A minibinder for a Chloroflexia sigma 70 region 4 domain protein

The starting design is an 82-residue helical minibinder that lies across two patches of its target, an RNA polymerase sigma factor 70 region 4 type 2 domain-containing protein from an uncultured Chloroflexia bacterium.

Target sequence: MSLCRRTTTSRVSRLVHPSAPLPICPPMKIAPPKDLLDAYYTRVLGVAYQVLGDAALAEQATETCFERLLRLSPASAVPVWRVTLDVLHSYLLRGLAVEPLASDAAGWQASLMDGLAELEPEERIVLLLSYHERLDHEQLAEVLGCTPRQARQDVARARSRLIDVLRLRDAMR

Starting design: MLSKKEQKKLIKKRKKKARKKMEYLKEKYGSSHYFVISDEKSTEYLKSLFKDLAKDLSKDGSKGSKKLVKKLLKSFKRSKKK

Co-folded model of the target and the binder:
């Protein structure tokens, strides 16, 4: 019985086949620059604002994000948010973030927004990506560089801390 | 593939457009409406988050947690306006 591997010859034969019968290029994984900006600029700006607390810092961070993103030309959400997270973390490490945004709205929305503002930036980022950008646990794991189980646990932990903040705020009223 | 100069031009153009929207919203609604810049789904994500928080609080079972859930649910149902 031969255990010799001859799979390389077979795979070369398969590769030649796709070019001959259909002159269709594989789908480009590169997003056109305008489409990338139209899809993500405002979304990245919104997340940056929520994390950094200042409009000018958020604009600056977003511009840095897109200088990198236009060269990468990603076609999906995960690379966009990995780059964004890297940029935001560099701002946080340099201590550039401003105190959390003060809310002047009333009601349940203001309570949640004030609670989110009291979280650590990393906890806030996890909730924003999960709920606002609707990344599932697999996508979030790829963005964070962890397992899907760890990403799920991070979301649950961030929710638990938000509950603690809301309880404290309710007790003080 | 666009040159580095052309890419910077596109970013600057999109930044200017976004800044005008931010200033309009800040002027009209104050700083608390910055979430609108991210998209029109800002209220919807808060509703989704609240639903999960309420679920977590219900599992806790404490009197304080149940009271908080009821209070927040009443507020959410009342304020269906965006």

The binder's first helix runs along the target's Leu37, Tyr41 and Leu70, making salt bridges to Glu59 and Glu63. Its third and fourth helices cover a hydrophobic surface formed by the target's Trp108, Leu112, Tyr131 and Ile163, with Arg159 and Arg167 alongside. Nothing here was measured: all structures and effects on binding are a model's predictions. Each variant is built on the working design, the best so far, and compared with it.

The first variant has phenylalanine in place of Lys4 and histidine in place of Arg19, and its predicted binding is on par with that of the starting design. Binder position 4 only grazes the target's Arg71 either way. Histidine trades the salt bridge to the target's Glu59 for a hydrogen bond, so a neutral polar partner may be enough there.

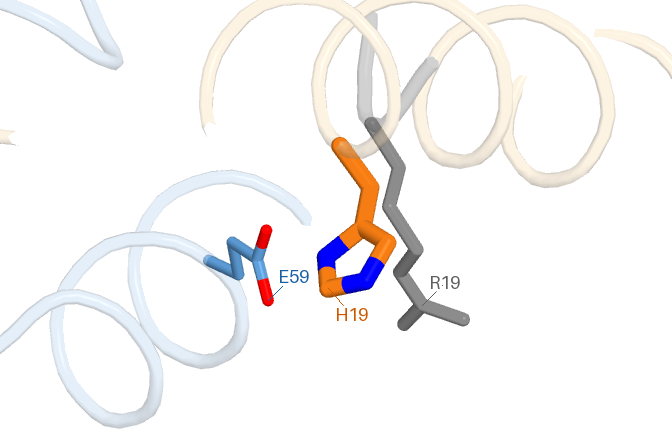
Histidine in place of Arg19 beside the target's Glu59, with the old side chain gray, the new one orange and target residues blue. Each close-up shows one of several predicted models, with close polar atoms joined by dashes; the text follows the consensus of the predictions, so the two can differ.

Put glutamine in place of Lys4 and alanine in place of Lys15, and the binder is predicted to bind much as before. Gln4 stays at the fringe, while Ala15 touches the target's Glu63 but cannot pair with its charge. That salt bridge seems dispensable, perhaps because water competes well for such charges. The starting design stays.

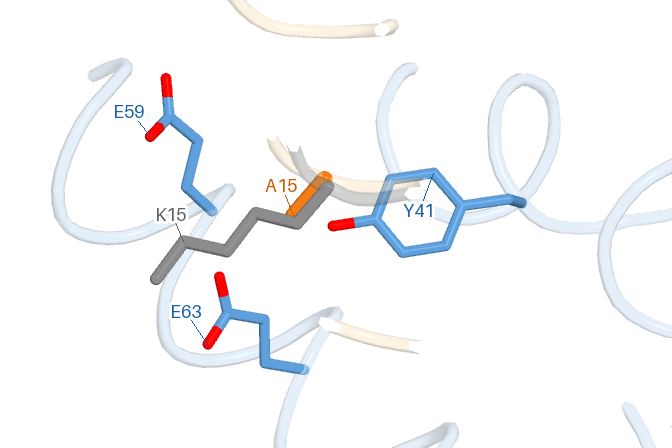
Alanine in place of Lys15, with the target's Tyr41, Glu59 and Glu63.

With alanine in place of Ser48, valine in place of Leu53 and glutamate in place of Asp56, one would expect tighter binding. All three lie on the binder's third helix. Ala48 keeps serine's contact with the target's Tyr131. The smaller Val53 gives up the target's Arg159 and Leu162 but holds Ile163, while the longer Glu56 keeps the salt bridge to Arg159 and also lies against that residue and Ile163. Elsewhere, the binder's Tyr45 gains a hydrogen bond to the target's Gln50, and its Leu72 reaches Trp108. Valine and glutamate may share the space better, though no substitution can be credited alone. This becomes the working design.

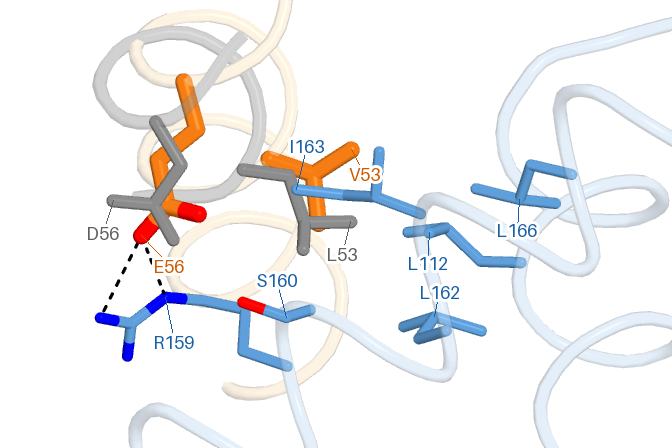
Valine in place of Leu53 and glutamate in place of Asp56, near the target's Arg159, Leu162 and Ile163.

For threonine in place of Leu10, methionine in place of Ile11 and phenylalanine in place of Leu72, the predicted outlook for binding is unfavorable. Thr10 still meets the target's Leu37, but with less hydrocarbon, and Met11 loses isoleucine's contacts with the target's Glu67 and Leu70. Phe72 reaches beyond the target's Trp108 to Ser111 and Leu166. Poorer packing along the first helix may outweigh that gain, and the variant is dropped.

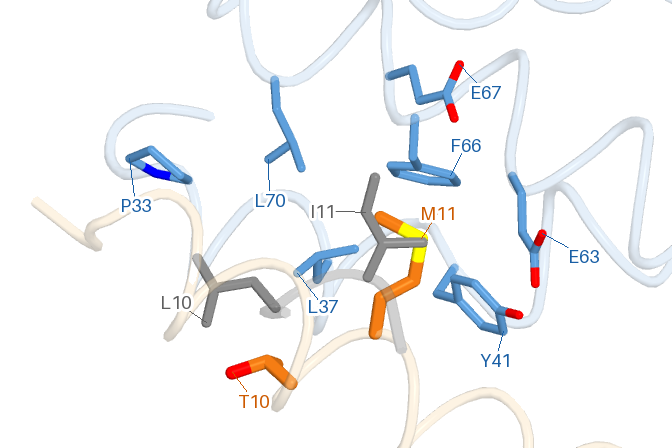
Threonine in place of Leu10 and methionine in place of Ile11, with the target's Leu37, Glu63, Phe66, Glu67 and Leu70.

Next comes alanine in place of Gln7, whose computed binding matches that of the working design. Alanine still touches the target's Leu70, so glutamine's amide apparently adds little against this nonpolar neighbor. Gln7 is retained.

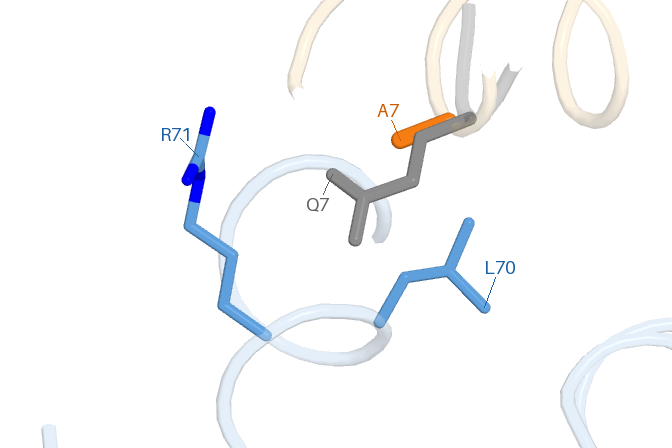
Alanine in place of Gln7, with the target's Leu70 and Arg71.

Swap in leucine in place of Phe50, and predicted binding again ends up about the same. Leucine stays against the target's Trp108 but no longer reaches Leu112. A smaller hydrophobic side chain seems adequate on this part of the third helix, but offers no reason to switch.

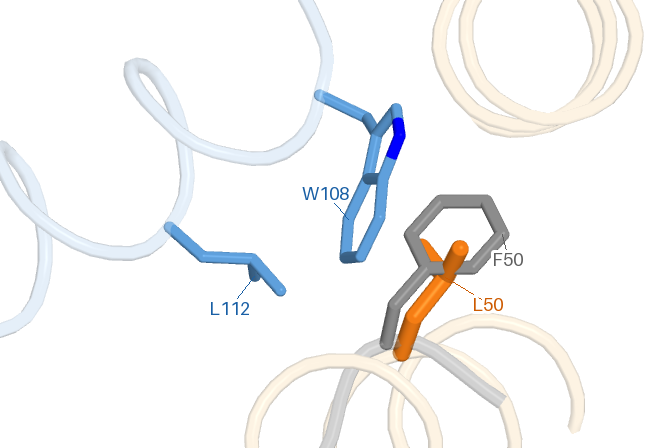
Leucine in place of Phe50, with the target's Trp108 and Leu112.

With threonine in place of Ser38, one would expect the binder to hold the target just as tightly. Neither side chain makes a consistent contact from this spot on the second helix, so the extra methyl group has little to act on. Serine stays.

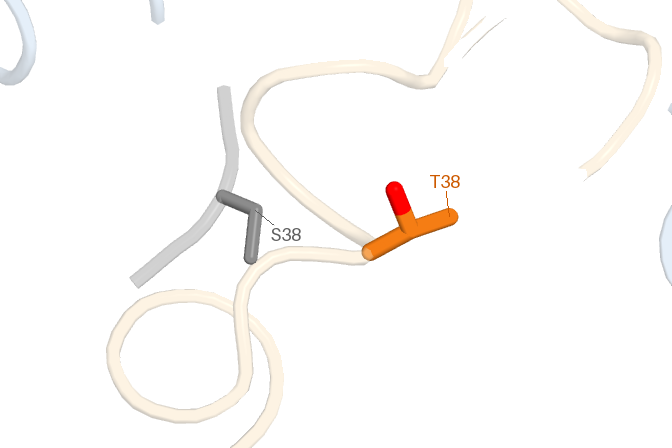
Threonine in place of Ser38, with the old binder laid onto the new pose and no target residue close enough to draw.

For methionine in place of Gln7, aspartate in place of Leu57 and methionine in place of Lys71, the forecast is weaker binding. Met7 adds a contact with the target's Arg71. Asp57 forms a salt bridge to the target's Arg167 but abandons Ile163, and the binder's Met71 cannot keep lysine's salt bridge to Asp170. Hydrogen bonds from the binder's Ser65 to Arg167 and from its Ser75 to the Trp108 backbone also disappear. The new ion pair probably fails to repay these losses around the fourth helix, and the variant is set aside.

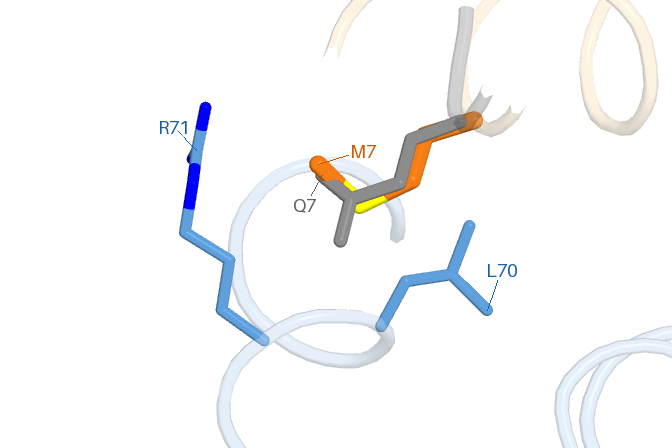
Methionine in place of Gln7, with the target's Leu70 and Arg71.

The variant with valine in place of His33 and glutamine in place of Ser42 has predicted binding level with the working design's. His33 has no lasting contact, and valine just brushes the target's Tyr49. Binder position 42 exchanges a glancing contact with the target's His132 for one with Met113. Both sites look peripheral in this pose, and neither substitution is kept.

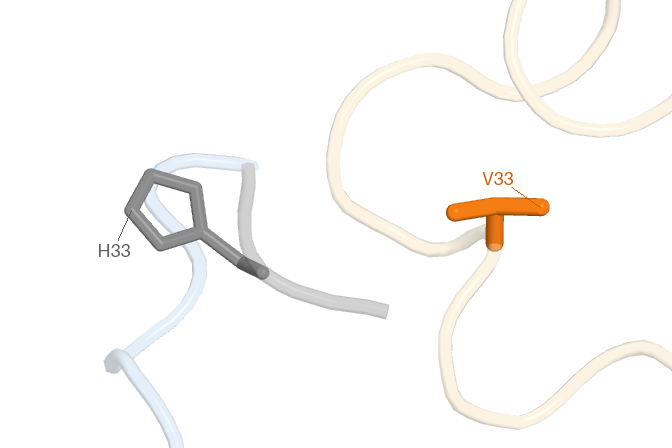
Valine in place of His33, with the old binder laid onto the new pose and no target residue near enough to show.

Introduce isoleucine in place of Leu2, glutamine in place of Tyr45 and tyrosine in place of Leu57, and the result is a weaker binder by prediction. Ile2 keeps the contact with the target's Pro33. The binder's Tyr45 rests its ring against the target's Leu128, Tyr131 and His132 and hydrogen-bonds to Gln50, whereas glutamine retains only His132, bonding to its backbone. Tyr57, like aspartate before it, loses the target's Ile163, and the binder's Leu46 and Leu49 lose Met113 and Leu116. Thinner hydrophobic packing along the third helix is the likely cost, so the working design stands.

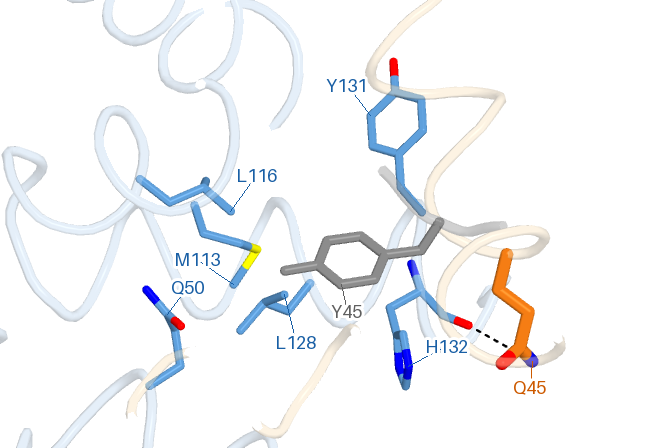
Glutamine in place of Tyr45, with the target's Gln50, Leu128, Tyr131 and His132.

With tyrosine in place of Phe76, one would expect equally tight binding. Either ring lies against the target's Trp108 from the fourth helix, and the added hydroxyl finds no partner on the target. The substitution is not adopted here.

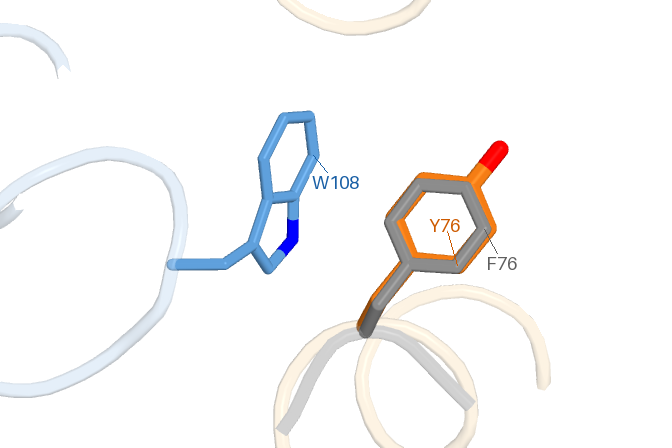
Tyrosine in place of Phe76, beside the target's Trp108.

For methionine in place of Leu46 and tyrosine in place of Lys47, the modelled outlook for binding is negative. Met46 keeps leucine's contacts with the target's Trp108, Leu112 and Met113 and adds Gln109, but Tyr47 only skims Trp108, which lysine's long chain lies against. The hydrogen bond from the binder's Tyr45 to the target's Gln50 is also lost. The pair may unsettle the fit of the third helix, and it is discarded.

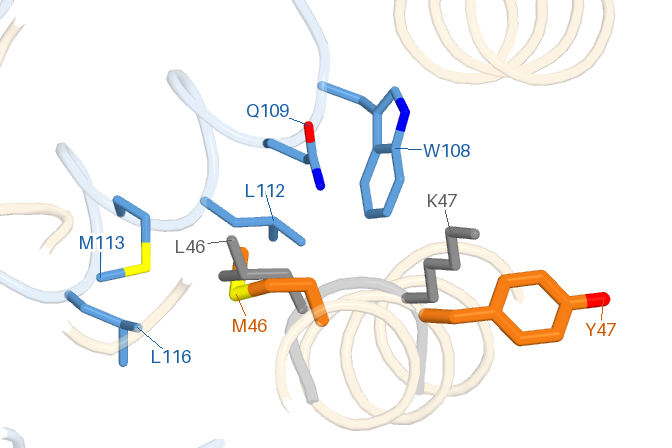
Methionine in place of Leu46 and tyrosine in place of Lys47, with the target's Trp108, Gln109, Leu112 and Met113.

The variant carrying isoleucine in place of Phe35 and histidine in place of Ser75 has weaker predicted binding than the working design. Ile35 loses phenylalanine's contact with the target's Tyr49. His75 still sits against the target's Gly107 and Trp108, but lacks serine's hydrogen bond to the Trp108 backbone, which a short side chain is well suited to make at close quarters. Either loss could be responsible, and both original residues remain.

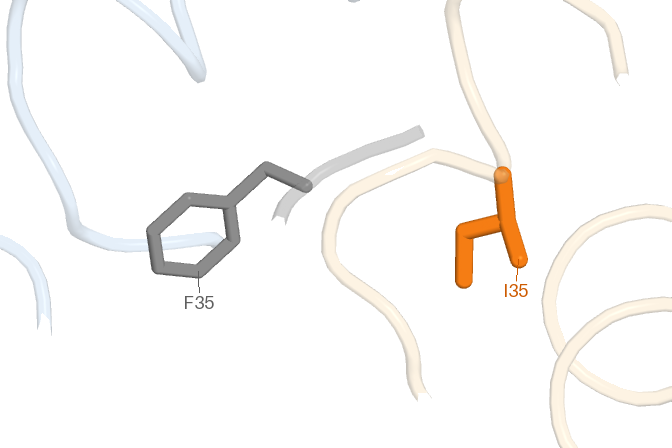
Isoleucine in place of Phe35, with the old binder laid onto the new pose and no target residue within drawing range.

Put arginine in place of Lys15, and computed binding is essentially unchanged. Arginine preserves the salt bridge to the target's Glu63 and the contact with Glu59. Together with the earlier alanine variant, this suggests a tolerant position, and lysine stays.

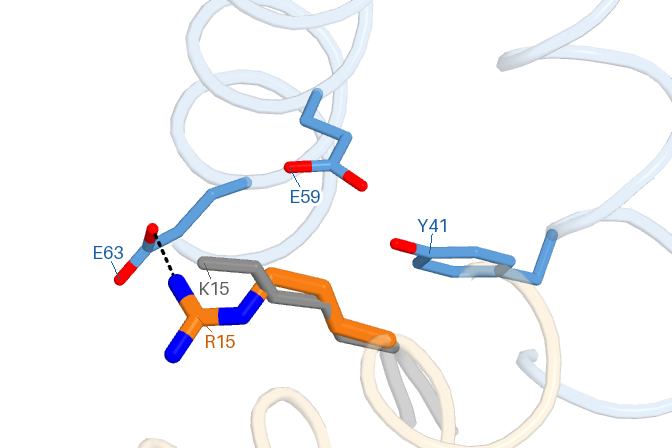
Arginine in place of Lys15, with the target's Tyr41, Glu59 and Glu63.

With glutamine in place of Tyr34 and tyrosine in place of Phe76, one would expect the binder to grip more tightly. Tyr34 has no steady hold on the target, whereas glutamine hydrogen-bonds to the backbone of the target's Tyr49 and Leu101 and nestles against Tyr49, Gln50 and Pro100. Its flexible amide seems well suited to reaching main-chain groups from the second helix. Tyr76 still rests on the target's Trp108 and was neutral alone, so the gain probably comes from Gln34. Both substitutions enter the working design.

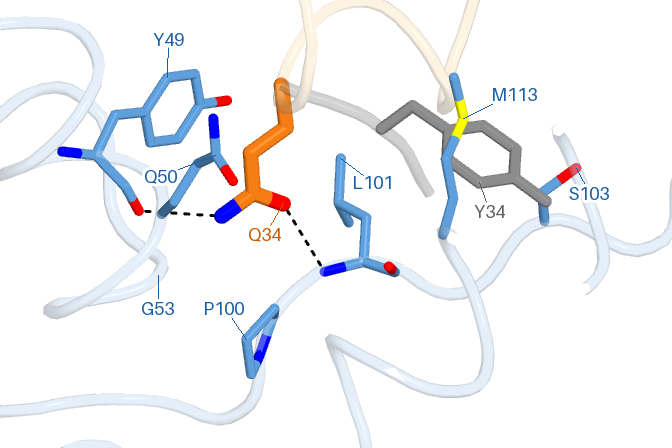
Glutamine in place of Tyr34, with the target's Tyr49, Gln50, Pro100 and Leu101.

For methionine in place of both Ser75 and Tyr76, the prediction points to weaker binding. Both methionines touch the target's Trp108, but the hydrogen bond to its backbone is gone, as is the aromatic ring beside it. The binder's Leu49 and Glu56 also lose packing against the target's Arg159. Both variants that replace Ser75 lose its bond and fare worse, which suggests it matters, although neither changes it alone. This variant is dropped.

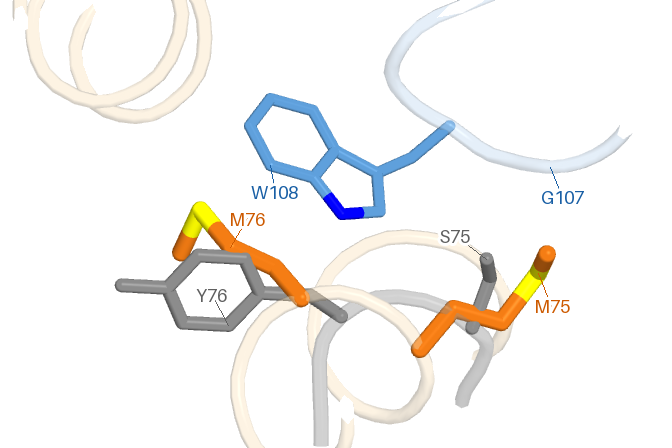
Methionine in place of Ser75 and Tyr76, with the target's Gly107 and Trp108.

Next is isoleucine in place of Ser32, whose predicted binding is stronger than that of the working design. Serine touches the target's Met113, whereas isoleucine settles among the target's Leu45, Tyr49 and Ala55, a nonpolar patch that suits a branched hydrocarbon. The pose shifts too: the binder's Ile11 now meets the target's Arg71, Arg14 meets Leu70 and Lys17 meets Leu37, while the binder's Leu2 and Gln7 let go of Pro33 and Leu70. The gain belongs to this substitution, though it may arise from the reseating as well as the new packing. It is carried forward.

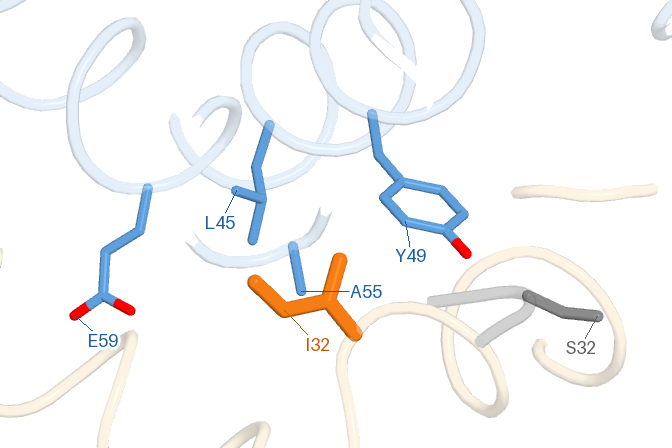
Isoleucine in place of Ser32, with the old binder laid onto the new pose and the target's Leu45, Tyr49, Ala55 and Glu59.

Put threonine in place of Ile32, tryptophan in place of Ile37 and asparagine in place of Ser42, and the binder is predicted to end up weaker. The more polar Thr32 loses its hold on the nonpolar patch. Trp37 bonds to the backbone of the target's Thr42 and touches Gly46, but gives up Ile37's contact with Met113 and its main-chain hydrogen bond to Gln109. Asn42 remains marginal. The first helix slips back toward its earlier contacts, which fits the idea that Ile32 holds the new pose, though tryptophan's bulk may also contribute. The variant is not kept.

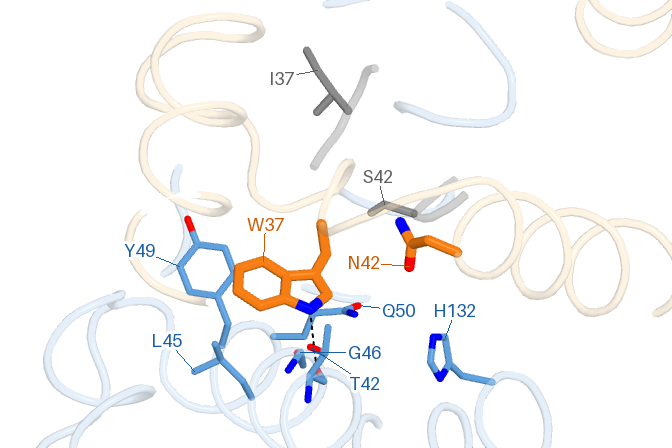
Tryptophan in place of Ile37 and asparagine in place of Ser42, with the old binder laid onto the new pose and the target's Thr42, Gly46, Gln50 and His132.

The best design overall therefore carries Ile32, Gln34, Ala48, Val53, Glu56 and Tyr76. Its interface is modelled with confidence, and it is predicted to bind far better than the starting design.

Final design: MLSKKEQKKLIKKRKKKARKKMEYLKEKYGSIHQFVISDEKSTEYLKALFKDVAKELSKDGSKGSKKLVKKLLKSYKRSKKK

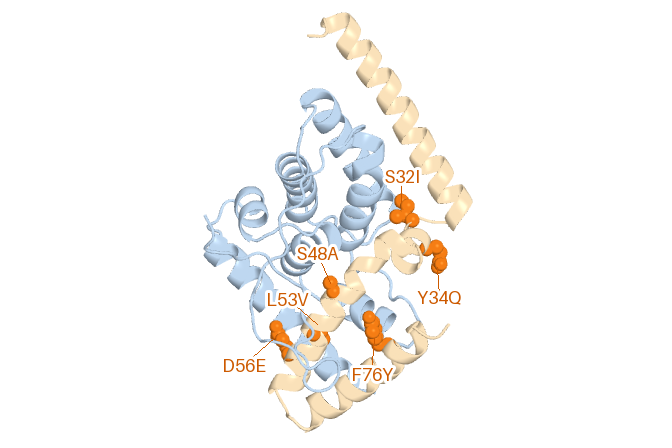
The final complex, with the target pale blue, the binder pale orange and the side chains that differ from the start as orange spheres.

The predictions favor a binder that keeps its third helix seated on the target's hydrophobic surface. That means an aromatic Tyr45 against the target's Leu128, Tyr131 and His132, aliphatic Leu46 and Leu49 over Leu112 and Leu116, and Val53 and Leu57 against Ile163. The target's Trp108 is best surrounded by the chain of the binder's Lys47, a hydrophobic residue at 50, an aromatic ring at 76 and a small hydrogen-bonding serine at 75. Around this core, the favored design pairs its Glu56, Asp60 and Lys71 with the target's Arg159, Arg167 and Asp170.

On the second helix, the predictions favor a branched hydrophobic residue at 32, facing the target's Leu45, Tyr49 and Ala55. Glutamine at 34 also appears helpful, although its contacts do not persist in the final pose. Binder positions 4, 7, 15, 19 and 38 seem tolerant, at least in the earlier pose, while the final first helix offers Lys17, Lys21 and Lys26 to the target's Asp35, Asp38 and Glu59. Judging from variants with several substitutions at once, the things to avoid are a polar residue at 32, loss of the ring at 45, a charged or bulky replacement for Leu57, and a larger side chain at 75.